# Reading a nanobody's interface with SdhE, swap by swap

The surface this nanobody covers on SdhE, an FAD assembly factor from Pseudomonadota, is a mix of helix and loop that includes the target's C-terminal end. No experimental measurements are involved here: the structures and binding effects are all computed predictions.

Target sequence: MTNNIEIRRRRLKYRTSHTGTKETDILLGSFVEVFIESLDESEIQDFEDLLSIGNDPLVFNWIVSRESAPKEFDTPLLKKIQNHVVERDIL

Starting nanobody: QVQLQESGGGLVQAGGSLRLSCAASGSSIDDYVMGWYRQAPGKQRELVAVILNVIIRYADSVKGRFTISRDNAKNTVYLQMDSLRPEDTAVYYCNARDLRDLSLRYWGQGTQVTVSS

In silico complex, binder last:
């Protein structure tokens, strides 16, 4: 039970670096590298739900704000990802 | 790939305003995280503002005084700088980060902004 969150974090790390399109893997992989250990259970759930869509080009377009995400996917987690993309390489 | 040309710099008194423009050619700004950076003499280049579609972020030192915007039809990004201070004196650079490979960055040549007291 105590390792359920760690199992889910490990699965998210794998999935964001081994599935989908190259562009989506790069963006989500960089986010996971920085934030995965600090995400709470609600954010992990939102992340899992986002990836369960199985449409990486659509998710990419939401992340870069080319299209608006539907309300059920416009979560604080998605906003963290969008913010990370914008601010990743300040220097 | 993308080429960036800044304009709009100059000399202005403290409390004044300037509007910088960054015209992009060769690629659409929709494919990039667009931003403004500045470098004062003897200091490291620092982030001022970034824009990606509707997402906008500012350095704390310029929040409330500077506004980044873009015009997709003109393929141009702007920095409206209000309530200017002598500390804002710097060369301002436009930057584009490729969304398909965030390690790829493109810089303009820079435009000088000088704020006199």
């Amino acid at each position: 039970m105590t390792n359920n969150i760690e199992i889910r974090r490990r699965r998210l790390k794998y999935r964001t670096s081994h599935t989908g399109t190259k562009e989506t893997d790069i963006l989500l992989g960089s986010f996971v590298e920085v934030f995965i250990e600090s995400l709470d259970e609600s954010e992990i759930q939102d992340f899992e739900d986002l990836l369960s869509i199985g449409n990486d080009p659509l998710v990419f377009n939401w992340i870069v704000s080319r299209e608006s995400a539907p309300k059920e996917f416009d979560t604080p987690l998605l906003k963290k990802i969008q913010n990370h993309v914008v601010e990743r390489d300040i220097l | 790939q993308v080429q960036l040309q800044e304009s709009g710099g100059g000399l202005v008194q403290a409390g004044g305003s300037l509007r910088l423009s960054c015209a992009a050619s060769g690629s659409s700004i929709d494919d990039y995280v667009m931003g403004w950076y500045r470098q004062a003499p003897g200091k490291q280049r620092e982030l001022v503002a970034v824009i990606l579609n509707v997402i906008i972020r500012y350095a704390d030192s310029v929040k409330g005084r500077f506004t980044i915007s873009r015009d997709n039809a003109k393929n141009t990004v702007y920095l409206q700088m209000d309530s200017l201070r002598p500390e804002d004196t710097a060369v301002y650079y436009c930057n584009a980060r490729d969304l398909r490979d965030l390690s790829l960055r493109y810089w303009g040549q820079g435009t000088q902004v000088t704020v006199s007291s």

Numbering runs sequentially along each chain, with no antibody scheme applied. Swaps are always in the binder, and each trial is made on and compared with the parent sequence, meaning the best design so far.

## Trial 1: V54A and I55N

In CDR2, V54 only grazes target S65, while I55 rests against target S65, Q82 and V86. Together, the swaps are predicted to make the nanobody bind better, so both enter the parent sequence.

A54 still just brushes S65, N55 keeps the V86 contact, and binder V33 now reaches V86 too. Smaller or more polar side chains may suit this partly polar edge, though neither swap is tested alone.

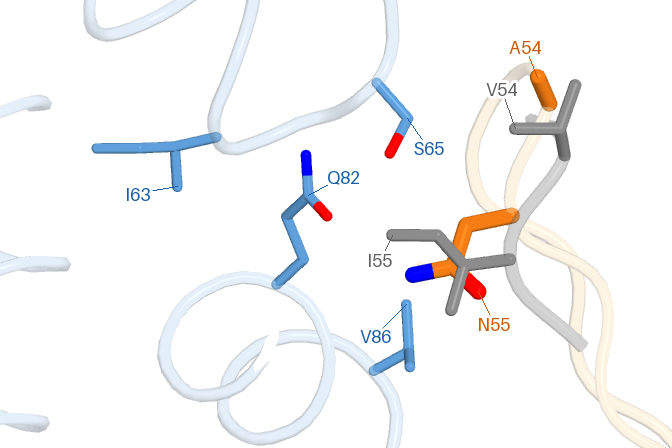
V54A and I55N beside target S65, Q82 and V86, with old side chains gray, new ones orange and target residues blue. These views use one predicted model apiece and draw its polar contacts as dashes; some don't hold up in repeat predictions, and the text doesn't count them.

## Trial 2: N53I

N53, in CDR2, hydrogen-bonds to the backbone of target V64 and lies against S65 and R66. Incorporating N53I is predicted to reduce affinity sharply, and the parent sequence stays.

The variant has no reliable docked model. Isoleucine cannot make that hydrogen bond, and its branched shape may offer little packing in return.

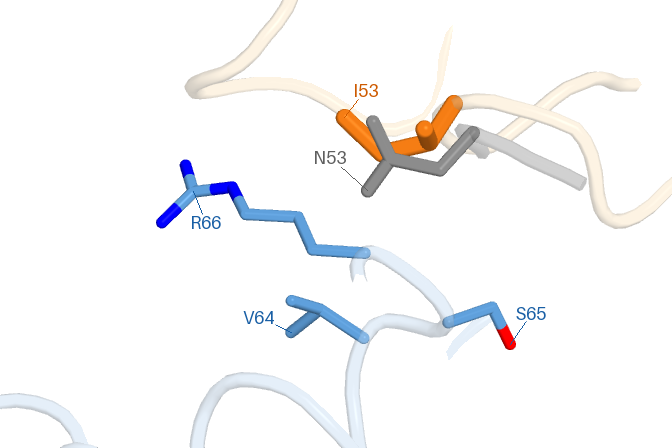
N53I laid onto the earlier pose, beside target V64, S65 and R66.

## Trial 3: L52E and R57N

L52 in CDR2 sits against target V64 and V86. Nearby, R57 hydrogen-bonds to target N83 and forms a salt bridge with E87. In this variant the modelled interaction is weakened, so neither swap is kept.

The nanobody docks differently, with E52 contacting target F35 and H84, and N57 contacting F35, S38 and K80. Putting a charge against two valines while removing a salt bridge plausibly makes the original site less attractive.

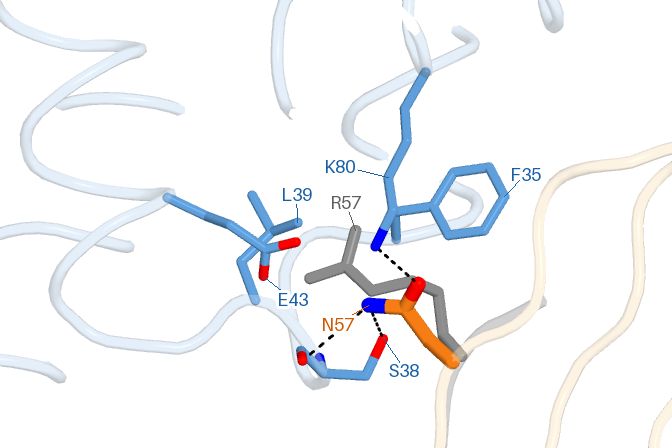
R57N with the old binder laid onto the new pose, near target F35, S38 and K80.

## Trial 4: N53D and L102K

N53 holds the backbone of target V64, and L102 in CDR3 leans on target L27. The pair greatly weakens predicted binding and is dropped.

No dependable pose emerges. Aspartate lacks asparagine's hydrogen-bond donor, and lysine brings charge to a hydrophobic contact, so either could be responsible.

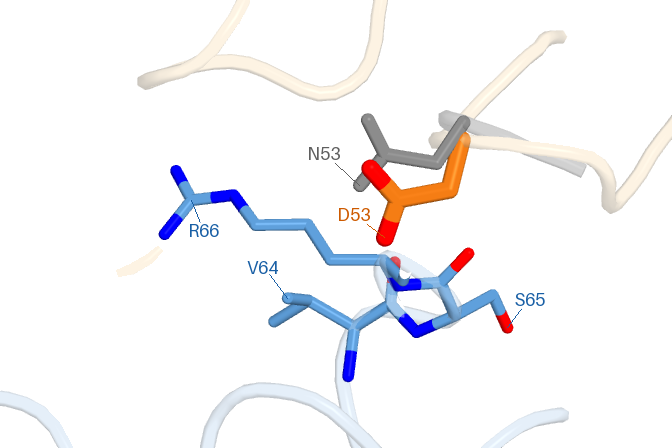
N53D overlaid on the earlier pose, with target V64, S65 and R66.

## Trial 5: L52D

This swap changes only the leucine touching target V64 and V86. Versus the parent sequence, L52D is expected to bind far worse, so leucine stays.

The complex cannot be modelled with confidence. The likely problem is burying a carboxylate against valines, which offer nothing to replace its lost water. That also fits the result with glutamate in trial 3.

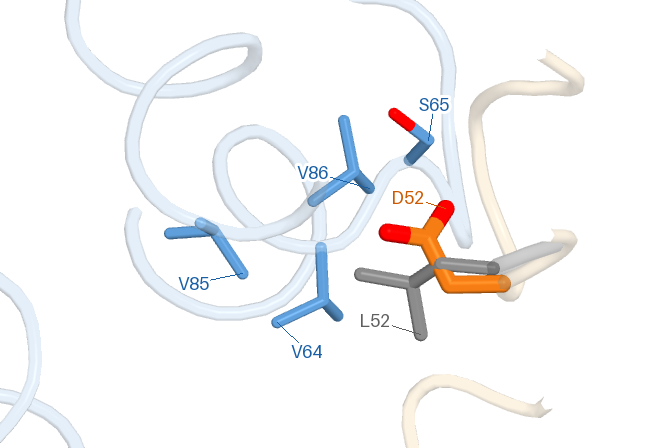
L52D placed on the earlier pose, near target V64 and V86.

## Trial 6: N53R and R97H

N53 faces target V64 through R66, while R97 in CDR3 hydrogen-bonds to the backbone of target V85 and lies along R88. These swaps are predicted to make the nanobody bind much worse, and both are discarded.

Again there is no trustworthy pose. R53 might repel target R66, and histidine may be too short to do R97's job, but the effects cannot be separated.

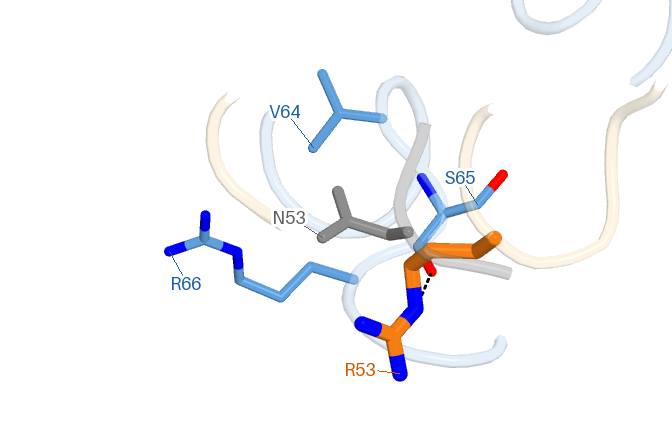
N53R beside target V64, S65 and R66.

## Trial 7: R57K and L102Q

R57 engages target N83 and E87, and L102 touches target L27. Incorporating both swaps is expected to boost affinity, and they join the parent sequence.

K57 keeps the N83 hydrogen bond and rests on V86, without the E87 salt bridge. Q102 meets I26 and hydrogen-bonds to R88, while binder D31 loses its salt bridge to target R66. Those salt bridges appear dispensable, and glutamine may suit a spot with both polar and nonpolar neighbours.

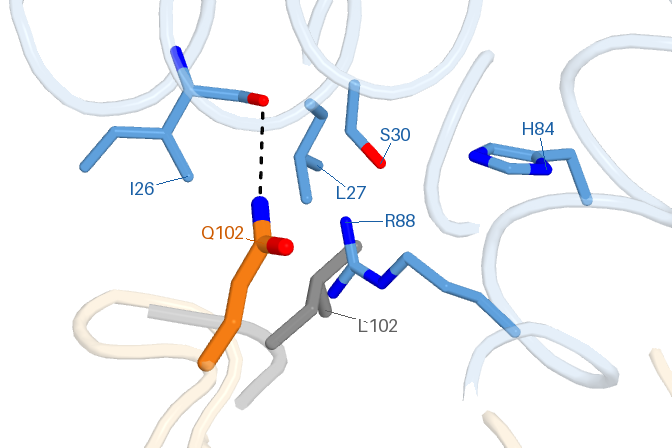
L102Q among target I26, L27 and R88.

## Trial 8: N53W and R100L

N53 has its hydrogen bond to the target V64 backbone, and R100 in CDR3 rests against target E23. In this variant the predicted interaction is strengthened, and both swaps carry forward.

W53 spreads across V64, S65 and R66 without that hydrogen bond. L100 covers E23, I26 and L27, and the binder backbone at 99 and 100 bonds to target R88. A broad ring may repay the lost bond where isoleucine could not, and leucine suits the helix's hydrophobic face. The credit belongs to the pair.

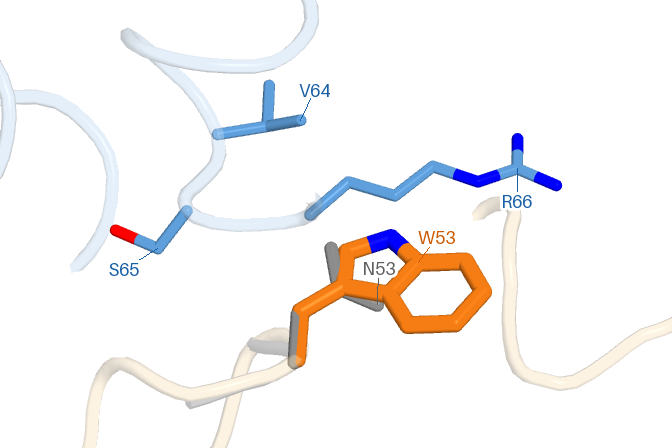
N53W against target V64, S65 and R66.

## Trial 9: K57R and L100D

K57 hydrogen-bonds to target N83, and L100 covers target E23, I26 and L27. The combination severely weakens computed binding, leaving the parent sequence unchanged.

R57 recovers the E87 salt bridge, but D100 hardly reaches E23 and I26, and binder L99 loses its hold on target V64 and R88. Since earlier parents tolerate R57, aspartate is the likelier culprit: it gives up hydrophobic packing and puts a negative charge near E23.

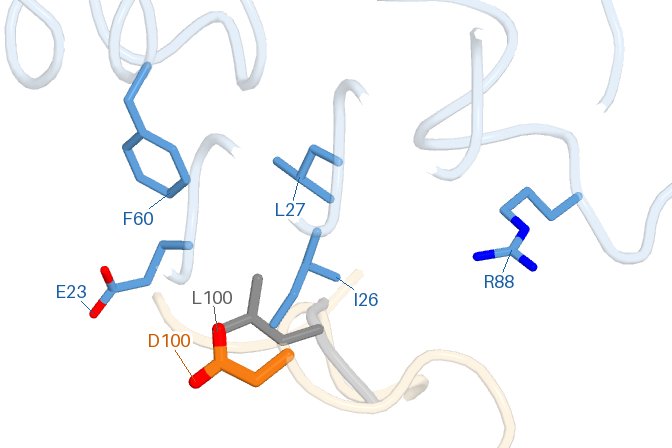
L100D near target E23, I26 and L27.

## Trial 10: V33I

V33, in CDR1, touches target V86. Versus the parent sequence, V33I is predicted to bind better, and it is adopted.

I33 still contacts V86, and binder K57 returns to it. Binder V50 shifts from V86 to I90, and framework Y37 gains a hydrogen bond to the I90 backbone. The extra carbon probably fills space around V86 and helps the neighbours settle.

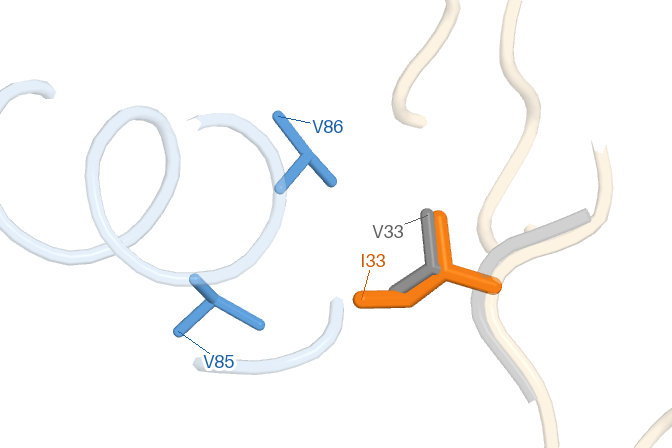
V33I next to target V85 and V86.

## Trial 11: W53N and A54P

W53 covers target V64 through R66, and A54 makes a backbone-to-backbone hydrogen bond with target S65. The swaps are predicted to make the nanobody bind far worse, so neither stays.

Both new residues merely skim S65, and binder N55 loses its bond to the target Q82 backbone. Asparagine works at 53 in earlier parents, which casts suspicion on proline, with its rigid ring and missing backbone NH. Losing the tryptophan may add to the cost.

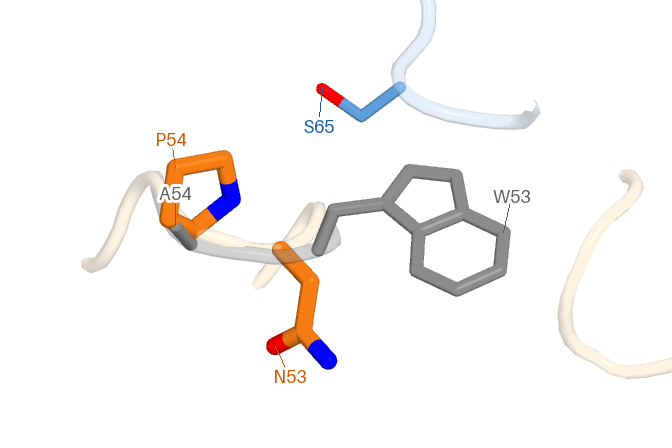
W53N and A54P near target S65, with the old binder laid onto the new pose.

## Trial 12: R97K

R97 now hydrogen-bonds to the backbone of target V86 and R88 and lies against D89 and I90. Incorporating R97K is predicted to reduce affinity, so arginine remains.

K97 bonds to the R88 and D89 backbone but loses the packing, and binder V50 and R105 lose contacts with target I90 and L91, respectively. Charge is unchanged, so arginine's flat, multi-donor tip is probably what matters.

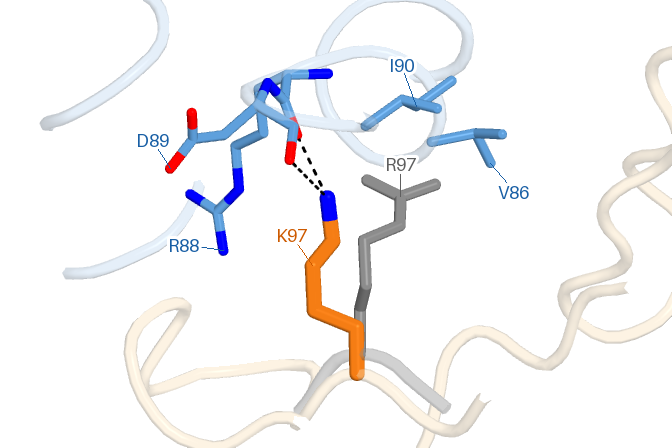
R97K alongside target V86, R88, D89 and I90.

## Trial 13: L52P and W53F

L52 contacts target V64 and V86, and W53 lies over target V64 through R66. In this variant the modelled interaction is greatly weakened, and both swaps are set aside.

No credible pose is found. Proline may distort CDR2 while removing leucine's packing, so this says little about phenylalanine alone.

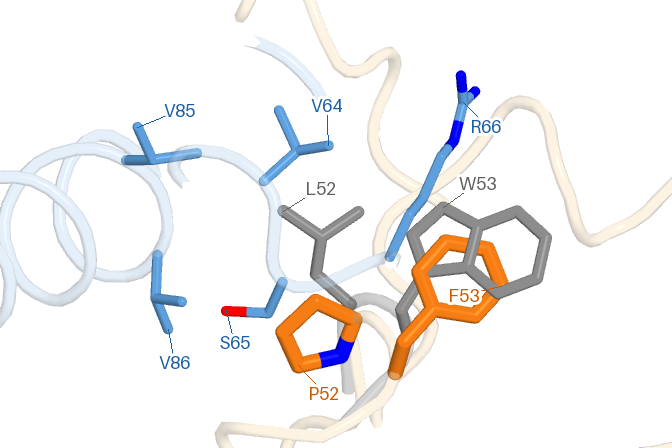
L52P and W53F near target V64, S65, R66 and V86.

## Trial 14: L99F and L100R

In CDR3, L99 touches target V64 and bonds through its backbone to R88, while L100 rests on target E23, I26 and L27. The pair weakens predicted binding and is not retained.

F99 adds contacts with L27 and F60, but R100 touches only E23. Uncovering I26 may outweigh what the ring adds, or the ring itself may crowd the site.

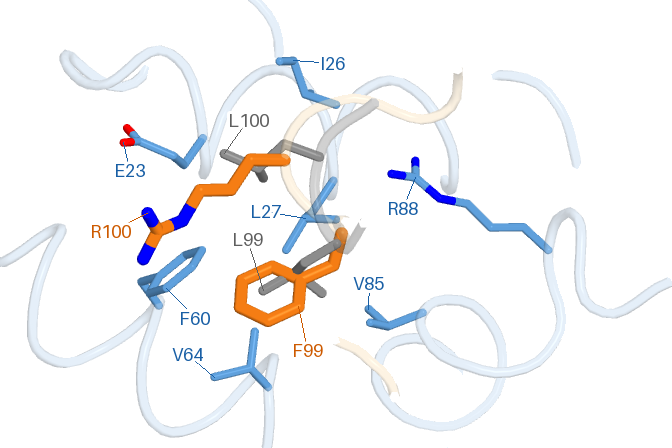
L99F and L100R among target E23, I26, L27, F60 and V64.

## Trial 15: V50T and N55I

In CDR2, V50 sits against target I90, and N55 touches target V86 and hydrogen-bonds to the Q82 backbone. Versus the parent sequence, this variant is expected to bind much worse and is dropped.

Its docking is too uncertain to read. Threonine brings a hydroxyl to a hydrophobic contact, and isoleucine forfeits the Q82 bond. The starting design docks with I55, though, so that loss alone may not explain it.

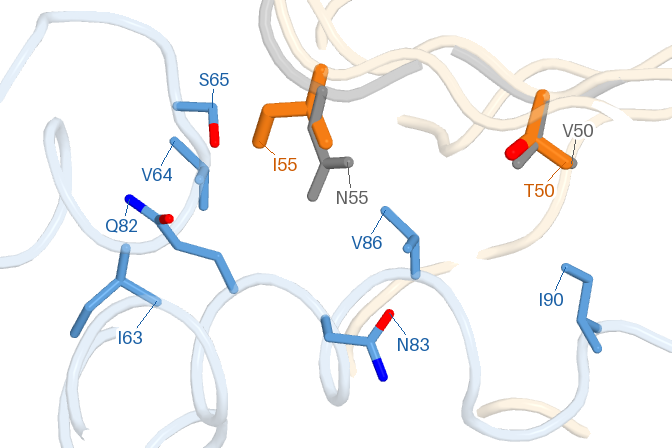
V50T and N55I laid onto the earlier pose, near target Q82, V86 and I90.

## Trial 16: L52V and L99H

Both leucines touch target V64, and L52 also reaches V86. The swaps are predicted to make the nanobody bind far worse, so the parent sequence stands.

The model settles on no reliable pose. Valine is shorter and histidine more polar, so both may loosen the packing around V64.

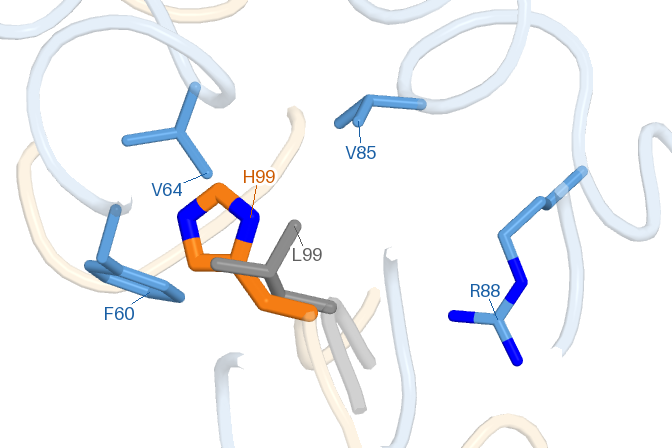
L99H near target F60, V64, V85 and R88.

## What SdhE wants from a binder

The best design comes from trial 10 and carries V33I, N53W, V54A, I55N, R57K, R100L and L102Q. It is predicted to bind far better than the start, with a confidently modelled interface.

Final nanobody: QVQLQESGGGLVQAGGSLRLSCAASGSSIDDYIMGWYRQAPGKQRELVAVILWANIKYADSVKGRFTISRDNAKNTVYLQMDSLRPEDTAVYYCNARDLLDQSLRYWGQGTQVTVSS

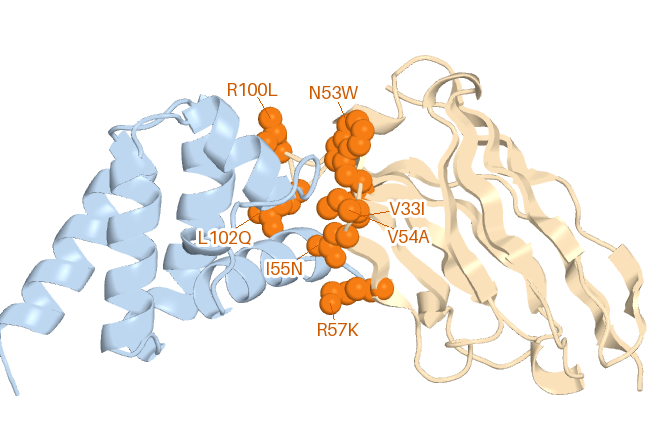
The whole final complex, with the target pale blue, the binder pale orange and side chains that differ from the start as orange spheres.

The predictions favor hydrophobic cover for the target's nonpolar patches: binder L52 and L99 on V64, I33 and L52 on V86, L47 and V50 on I90, and L100 on I26 and L27. They also favor a broad W53 across the target's V64–R66 stretch, with a small A54 beside it.

Around that core, they favor polar side chains that hydrogen-bond to the target, often to its backbone: binder N55 to Q82, K57 to N83, and Y37, R97 and R105 to the C-terminal end. Q102 fits beside target R88 and D89. The clearest single-swap evidence supports isoleucine at 33, leucine at 52 and arginine at 97, while most other preferences rest on paired swaps.

The predictions argue against acidic residues at binder positions 52 and 100, isoleucine at 53, proline at 52 or 54, and giving up hydrophobic packing even when a salt bridge is gained.